Biochemist: What surface does this minibinder cover on its target, a bacterial protein annotated as a serine/threonine protein kinase?

Target: MRRFEGRVAAIVGGGSGMGRAISHRLASEGATVYVADLSEDAARKVAEEITTAGGKATPVQVDATDNDSLKALFDRIRSEHGVLHVLHAQVGMPGPAGIETDDAQWQKNIDVNIKSAYYTCTLGYDLLKAAEGKGSITMTSSTSALVGSPFSPLYSLTKGALVPFTRALALKGAPDGIRVNVICPGTVQTPMLAQFFGREPGADVSELTKDFISGIPLGRGAQPEEIASVIAFLASDDASYVTGVTIPVDGGLTAK

Starting binder: MTEEEEKLYDLIEKAMIEIKNDPSLSDAAKKESIYYLFFLAEMRNYGASPEDLIEHVRDFMEKR

Here is the predicted structure of the unmutated complex.
């Protein structure tokens, strides 16, 4: 079934990783996808992959920390379609190690992890309202929002903010038929894991890699496509009664 | 994989080896440092740019 046939989607942070996987998944199910990314080249590459596969995509260079850049994205969608059905906020960055930071780095983390999510969701709101009960917002938080990250407490702080924001925006959007949900991914596979195993068999670093993933009950990190499947469900009419929820997608990590 | 992504992963690999081989670090400190470096690599899936992640790796290794 093509759950997004005739629908318009915007993936803010769609040029790599999970955002790329989400862009591909929605397009494969019939959506017209705006692939928004800070990297124009990354956005263009993903859009070309989608159109080569027979899908519909438009690349847009967007700095999600810049409200004028976000407004330009939504103005373009308004002029070309007049409606937005699916909006996904993917943009994020790591926090500093430990508790030491400076004001500039602290502010950048607030801007990238919090401000970008807030304005991505709120500057696109009227377009979602135009979907007449079919509008959906999803955000990518982290398991670090649900349990503490000793590696970067600031990351837990900024990603944690998205959980009650999702609830508040879901309540605000409900009279307009807009559903709002957040996912909390755990470990997602990187090319680096494959690179380490392929380049240095038996290296000391490979033992620490094995230890790192051994704490996950399913015994592995997720593929980005496994995360995209959950976002596609939440954005579809299959989730028509699902709003305001926080969904860990973590191989059981936070269940134990 | 792009040229900038290759630079990032090569830098992370070198950092992990340096930490693993550092005799001044306890096993616990090595483990925490290695886990933070995996966290940085993972952030590519969350959309963090390779350039920003390279800065985080360098900052982390300098401040240790």
């Amino acid at each position: 079934m093509r759950r997004f046939e005739g629908r318009v989607a915007a993936i803010v942070g769609g040029g790599s990783g999970m955002g790329r996987a989400i862009s591909h998944r929605l397009a494969s199910e019939g959506a017209t996808v705006y692939v928004a990314d800070l990297s124009e080249d990354a956005a263009r590459k993903v859009a070309e992959e989608i159109t080569t596969a027979g899908g519909k995509a438009t690349p847009v260079q967007v700095d999600a920390t810049d409200n004028d850049s976000l407004k330009a994205l939504f103005d373009r969608i308004r002029s070309e379609h007049g409606v937005l059905h699916v909006l996904h906020a993917q943009v994020g960055m790591p926090g500093p190690a430990g508790i030491e930071t400076d004001d500039a780095q602290w502010q950048k983390n607030i801007d990238v992890n919090i401000k970008s999510a807030y304005y991505t969701c709120t500057l696109g709101y009227d377009l979602l309202k135009a979907a007449e009960g079919k509008g959906s917002i999803t955000m990518t938080s982290s398991t670090s929002a649900l349990v503490g990250s000793p590696f970067s407490p600031l990351y837990s702080l900024t990603k944690g903010a998205l959980v009650p924001f999702t609830r508040a925006l879901a309540l605000k959007g409900a009279p307009d038929g807009i559903r709002v949900n957040v996912i909390c991914p755990g470990t997602v596979q990187t090319p680096m894991l494959a690179q380490f195993f392929g380049r240095e068999p038996g290296a000391d670093v490979s033992e620490l890699t094995k230890d790192f993933i051994s704490g996950i009950p399913l015994g592995r990190g997720a593929q980005p496509e496994e995360i995209a499947s959950v976002i596609a469900f939440l954005a579809s009419d299959d989730a028509s009664y699902v709003t305001g929820v926080t969904i860990p997608v973590d191989g059981g990590l936070t269940a134990k | 994989m792009t040229e900038e992504e290759e630079k990032l992963y090569d830098l992370i690999e070198k950092a992990m080896i340096e930490i693993k081989n550092d005799p001044s670090l306890s096993d616990a400190a090595k483990k925490e440092s290695i886990y933070y470096l995996f966290f940085l690599a993972e952030m590519r899936n969350y959309g963090a740019s390779p350039e920003d992640l390279i800065e985080h790796v360098r900052d982390f290794m300098e401040k240790r």

Structural biologist: A largely nonpolar one. The binder's second helix spans target P94, F151, M192 and F212, flanked by its first and third helices. All structures and binding outcomes here are computed predictions, not measurements.

Biochemist: Is the N45→A mutant a better binder than the starting design?

Structural biologist: Yes, it's predicted to be better, and becomes the incumbent, the design we build on. In helix 2, asparagine touches target G17 and M18 and hydrogen-bonds to the V188 and Q189 backbones. Alanine keeps just the V188 packing and a backbone bond to M18, so perhaps a small residue fits more comfortably.

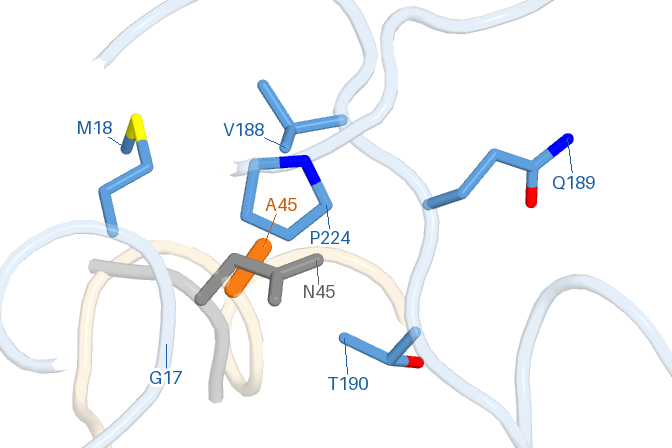
N45→A near target G17, M18, V188 and Q189, with the old side chain gray, the new orange and target residues blue. Each close-up shows one of several predicted models, with close polar atoms joined by dashes; a bond that most other predictions lack is treated as absent in the text.

Biochemist: I only have budget for improved binding. Does Y9→L + I12→R qualify?

Structural biologist: It doesn't; predicted binding goes down. Both helix 1 positions still touch target F196, but position 9 loses target M192. Placing a charge against phenylalanine may also cost something, though the effects can't be separated.

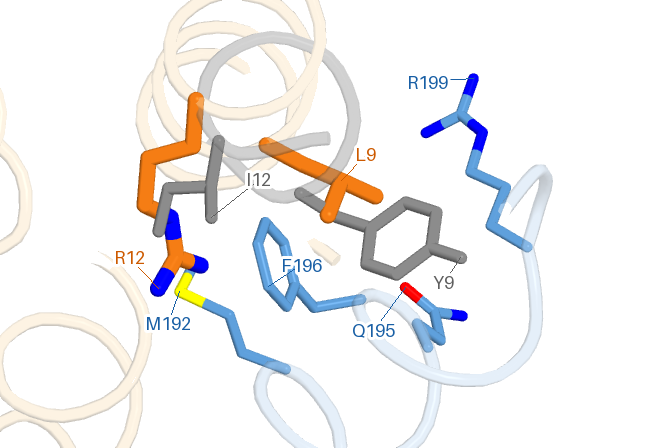
Y9→L + I12→R near target M192, Q195, F196 and R199.

Biochemist: With A41→G as the only difference, would binding remain the same?

Structural biologist: Yes, it's expected to, so alanine stays. Either residue in this helix 2 position only grazes the target around M192, which suggests there is little to lose.

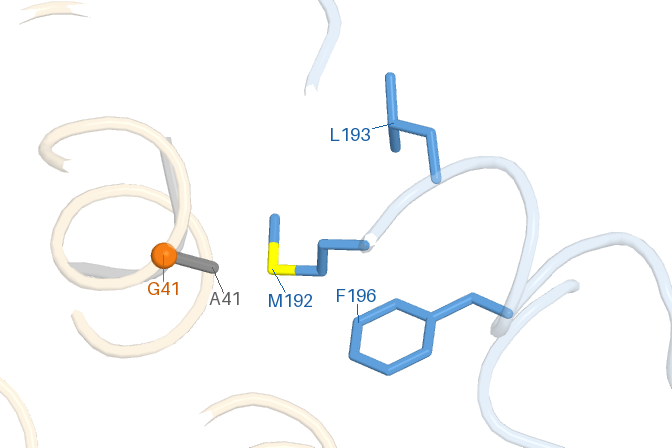
A41→G beside target M192, L193 and F196.

Biochemist: Does L8→Y make a better or a worse binder?

Structural biologist: A worse one, as modelled. Leucine in helix 1 rests against target M192, whereas tyrosine finds no lasting partner. The ring probably suits that spot poorly.

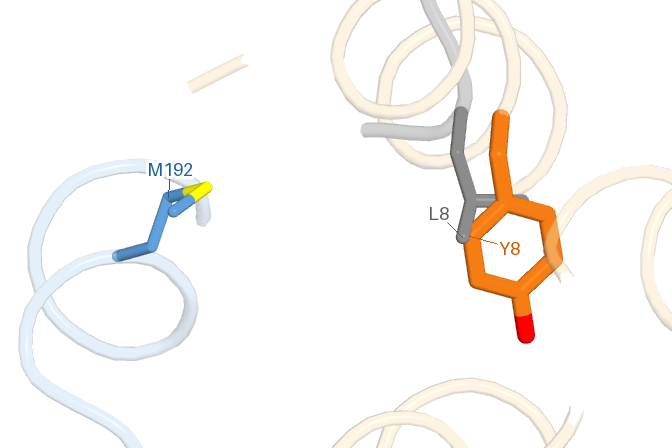
L8→Y beside target M192.

Biochemist: If built, would M1→F + M43→Y beat the incumbent?

Structural biologist: Probably not; they're predicted to be even, so neither replacement is kept. At the binder's N-terminus, phenylalanine covers the same target residues as methionine. In helix 2, tyrosine adds hydrogen bonds to target Y155 and the M93 backbone, but contacts lost elsewhere may offset them.

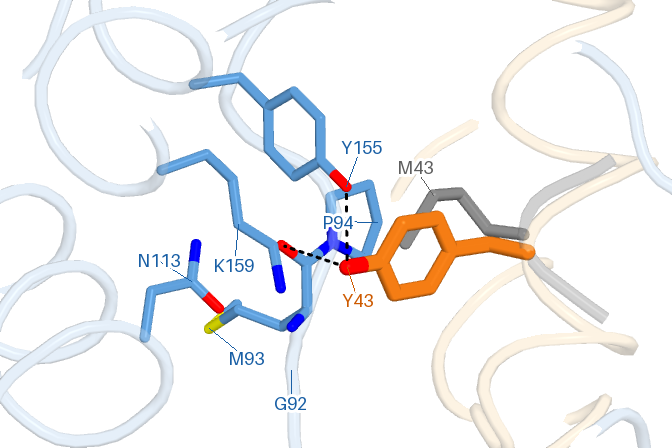
M43→Y among target G92, M93, P94 and Y155.

Biochemist: Any binding benefit from A48→N?

Structural biologist: Yes, a predicted benefit, and it's carried forward. Alanine in this binder loop only brushes target P94. Asparagine hydrogen-bonds to the target's G92 backbone, plausibly anchoring the loop.

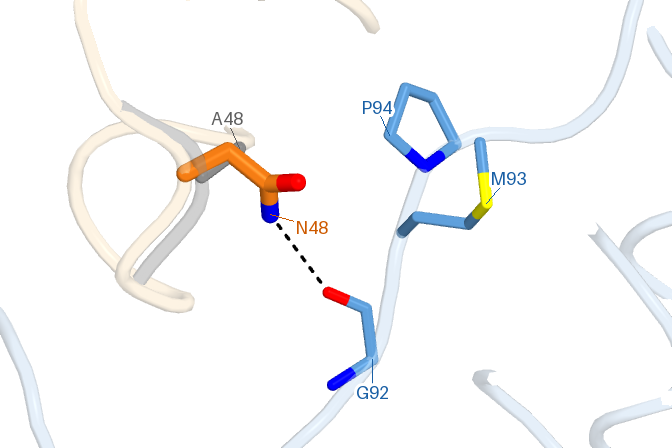
A48→N near target G92, M93 and P94.

Biochemist: Is the Y9→I mutant better than the incumbent?

Structural biologist: No, they're computed to be on par, and tyrosine stays. Isoleucine gives up target Q195 and a hydrogen bond to R199, but still lies against M192, F196 and R199. A new salt bridge from binder D10 to target R199 may compensate.

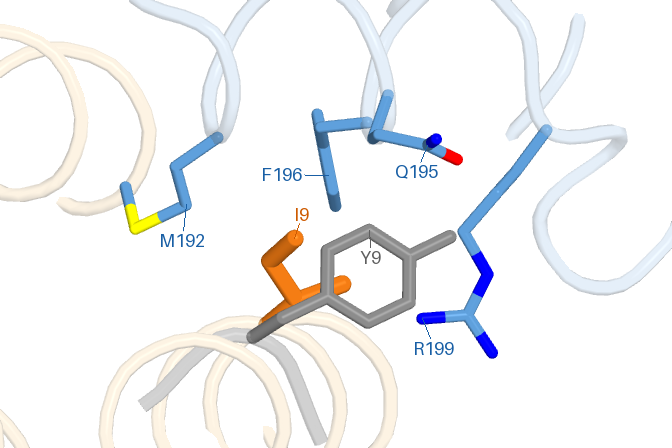
Y9→I near target M192, Q195, F196 and R199.

Biochemist: Does R44→I + H56→M qualify for my budget?

Structural biologist: It qualifies; predicted binding goes up, and both join the incumbent. In helix 2, isoleucine keeps arginine's contact with target T190 and adds M192. In helix 3, methionine meets target P94, as histidine does. Greasier side chains probably suit these patches, but neither can be credited alone.

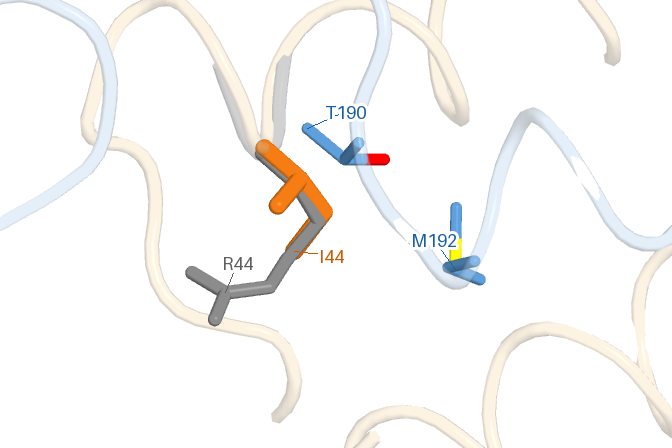
R44→I beside target T190 and M192.

Biochemist: Would binding stay the same with just F38→Y?

Structural biologist: No, it's predicted to decrease. This helix 2 ring keeps target L193, T209 and F212 and even gains F197. The likely cost is burying a hydroxyl in mostly nonpolar surroundings.

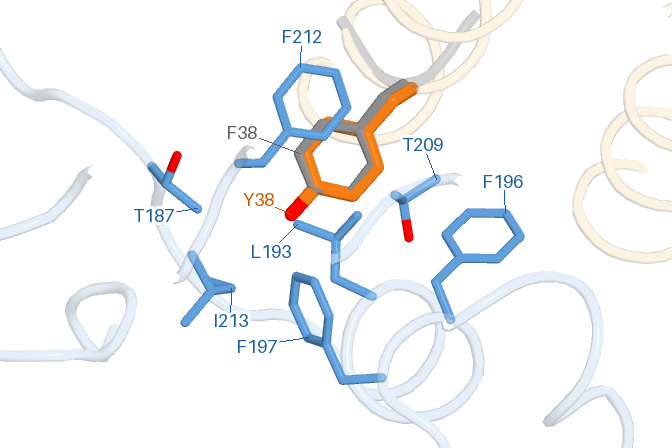
F38→Y among target L193, F197, T209 and F212.

Biochemist: Better or worse with L8→Y + I17→K?

Structural biologist: Far worse, by prediction. Position 8 again loses target M192, and position 17, also in helix 1, loses its faint touch on target V205. Lysine may add to the damage, but it isn't tested alone, and the incumbent has changed since the single L8→Y mutant.

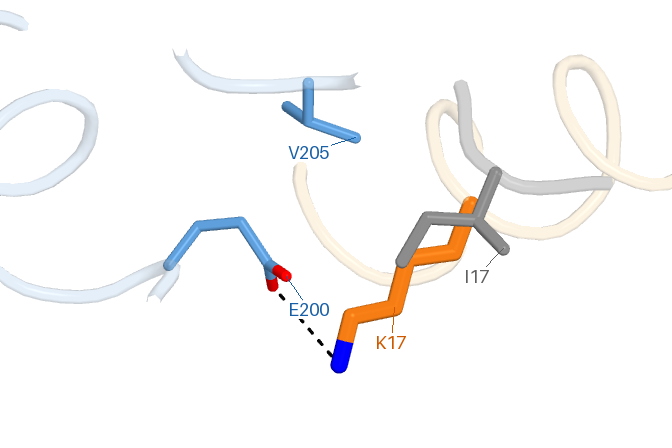
I17→K near target E200 and V205.

Biochemist: Would K20→N + E32→R beat the incumbent?

Structural biologist: Probably not; it's expected to fall short. Position 20 in helix 1 still only skims the target near D204, and position 32 in helix 2 still meets target F151. Those contacts don't explain the drop, though binder Y36 and F39 each lose a partner.

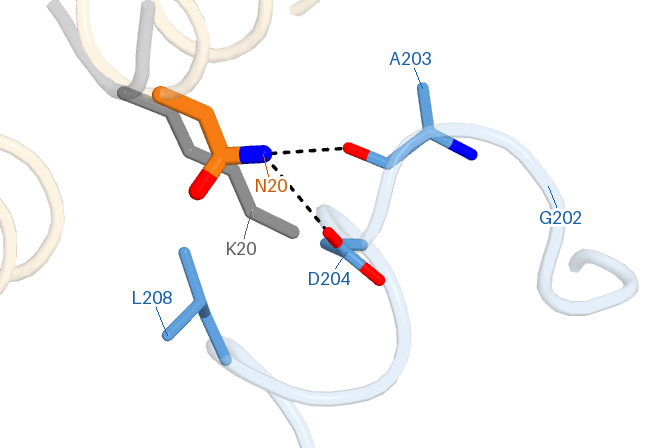
K20→N near target D204 and L208.

Biochemist: Any benefit from M43→W?

Structural biologist: None; it's a large predicted liability. Methionine rests on target P94, while tryptophan also reaches G92, M93 and Y155 as contacts elsewhere slip away. Since tyrosine is tolerated in the earlier pair, the bigger double ring may be too bulky.

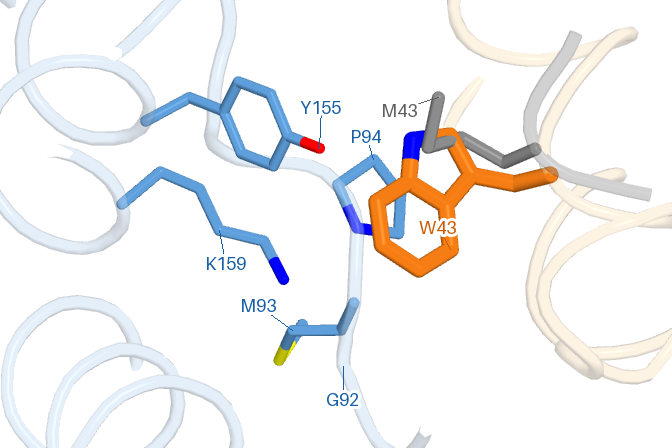
M43→W among target G92, M93, P94 and Y155.

Biochemist: Is the F38→S mutant a better binder?

Structural biologist: No, it's modelled as poorer. Serine retains target F212 but loses L193 and T209, presumably leaving the pocket underfilled.

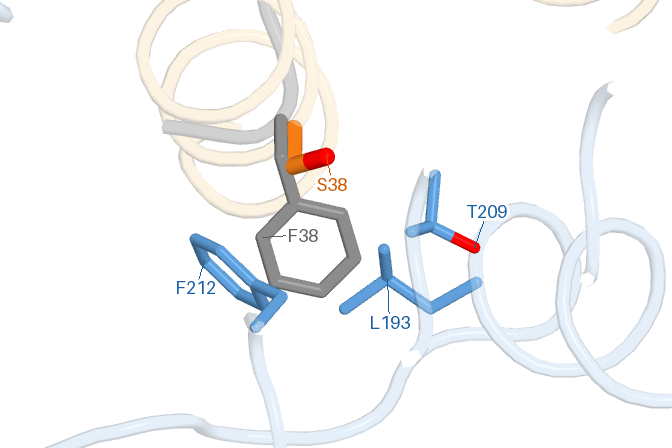
F38→S near target L193, T209 and F212.

Biochemist: Does N48→A earn a place in the budget?

Structural biologist: It doesn't; computed binding falls. Returning to alanine removes the hydrogen bond to the target's G92 backbone, supporting the idea that this bond matters.

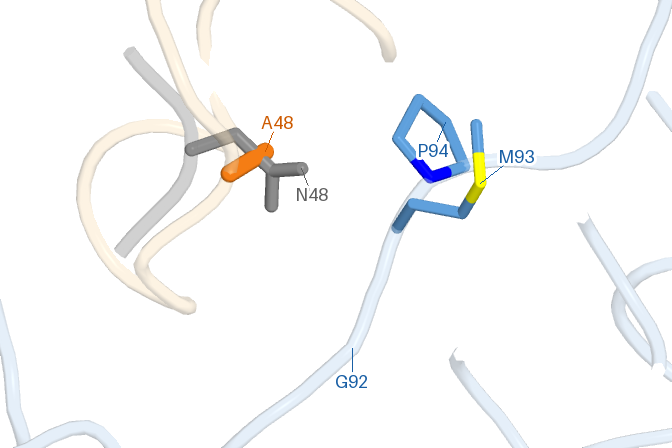
N48→A near target G92, M93 and P94.

Biochemist: If M56→L were the only change, would binding hold steady?

Structural biologist: Yes, according to the prediction, and methionine stays. Both sit against target P94, which seems to accept either aliphatic side chain.

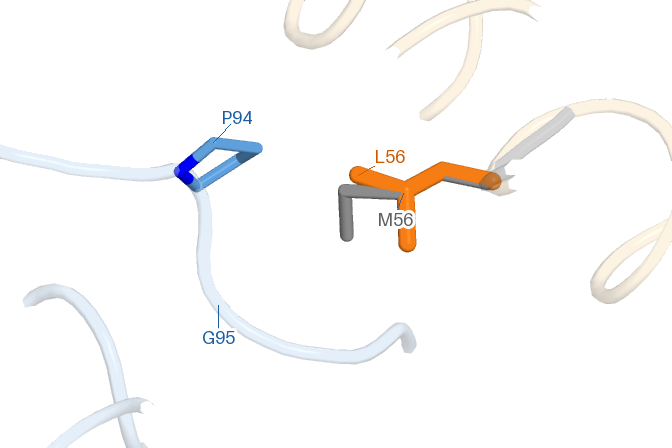
M56→L beside target P94 and G95.

Biochemist: Does Y35→E + F39→W make the binder better or worse?

Structural biologist: Neither; predicted binding stays comparable, so the incumbent stands. In helix 2, glutamate keeps tyrosine's contacts with target F151 and F212. Tryptophan keeps target P94, F151 and Y155 and picks up S152, which binder Y36 loses. Opposing effects could be hidden within the pair.

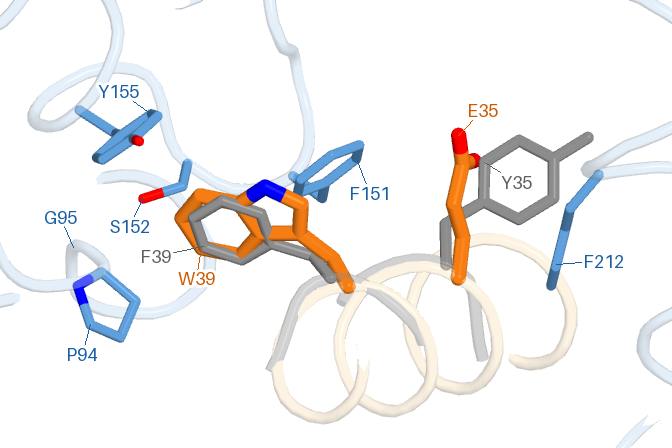
Y35→E + F39→W near target P94, F151, S152, Y155 and F212.

Biochemist: Would an F38→Q mutant outdo the incumbent?

Structural biologist: Probably not; it's predicted to fall short. Glutamine reaches target T209 and F212 but loses L193, and its polar amide seems a poor substitute for a nonpolar ring.

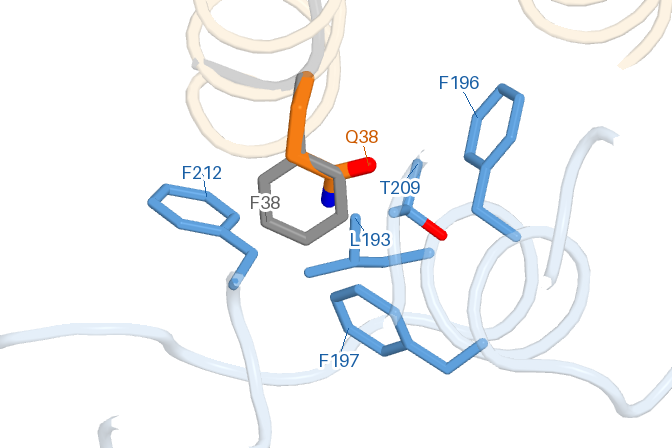
F38→Q near target L193, T209 and F212.

Biochemist: Which design comes out best overall?

Structural biologist: The one carrying R44→I + N45→A + A48→N + H56→M, predicted to bind far better than the start, with a confidently modelled interface.

Final binder: MTEEEEKLYDLIEKAMIEIKNDPSLSDAAKKESIYYLFFLAEMIAYGNSPEDLIEMVRDFMEKR

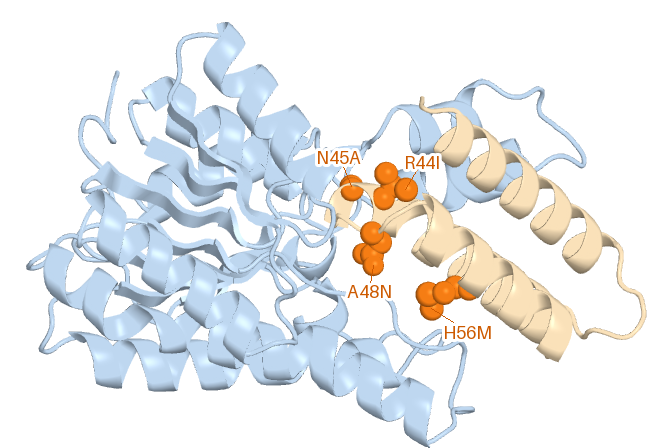
The final complex, with the target pale blue, the binder pale orange and side chains that differ from the start as orange spheres.

Biochemist: So what does this target want from a binder?

Structural biologist: The predictions favor a snug, mostly nonpolar helix 2. Binder F38 outperforms tyrosine, serine and glutamine against target L193, T209 and F212. Binder Y36, E42 and Y46 supply hydrogen bonds, though no mutant tests them. Also favored in the binder are a small alanine at 45, asparagine at 48 to reach the target's G92 backbone, and leucine at 8 against target M192. Nonpolar residues at binder 44 and 56 help when introduced together.

Binder positions 9, 35, 39 and 41 tolerate some change without predicted gain. The predictions argue against polar groups at 38, tryptophan at 43 and tyrosine at 8, and against the tested pairs that put arginine or lysine at 12, 17 or 32. Fit appears to matter more than simply touching more of the target.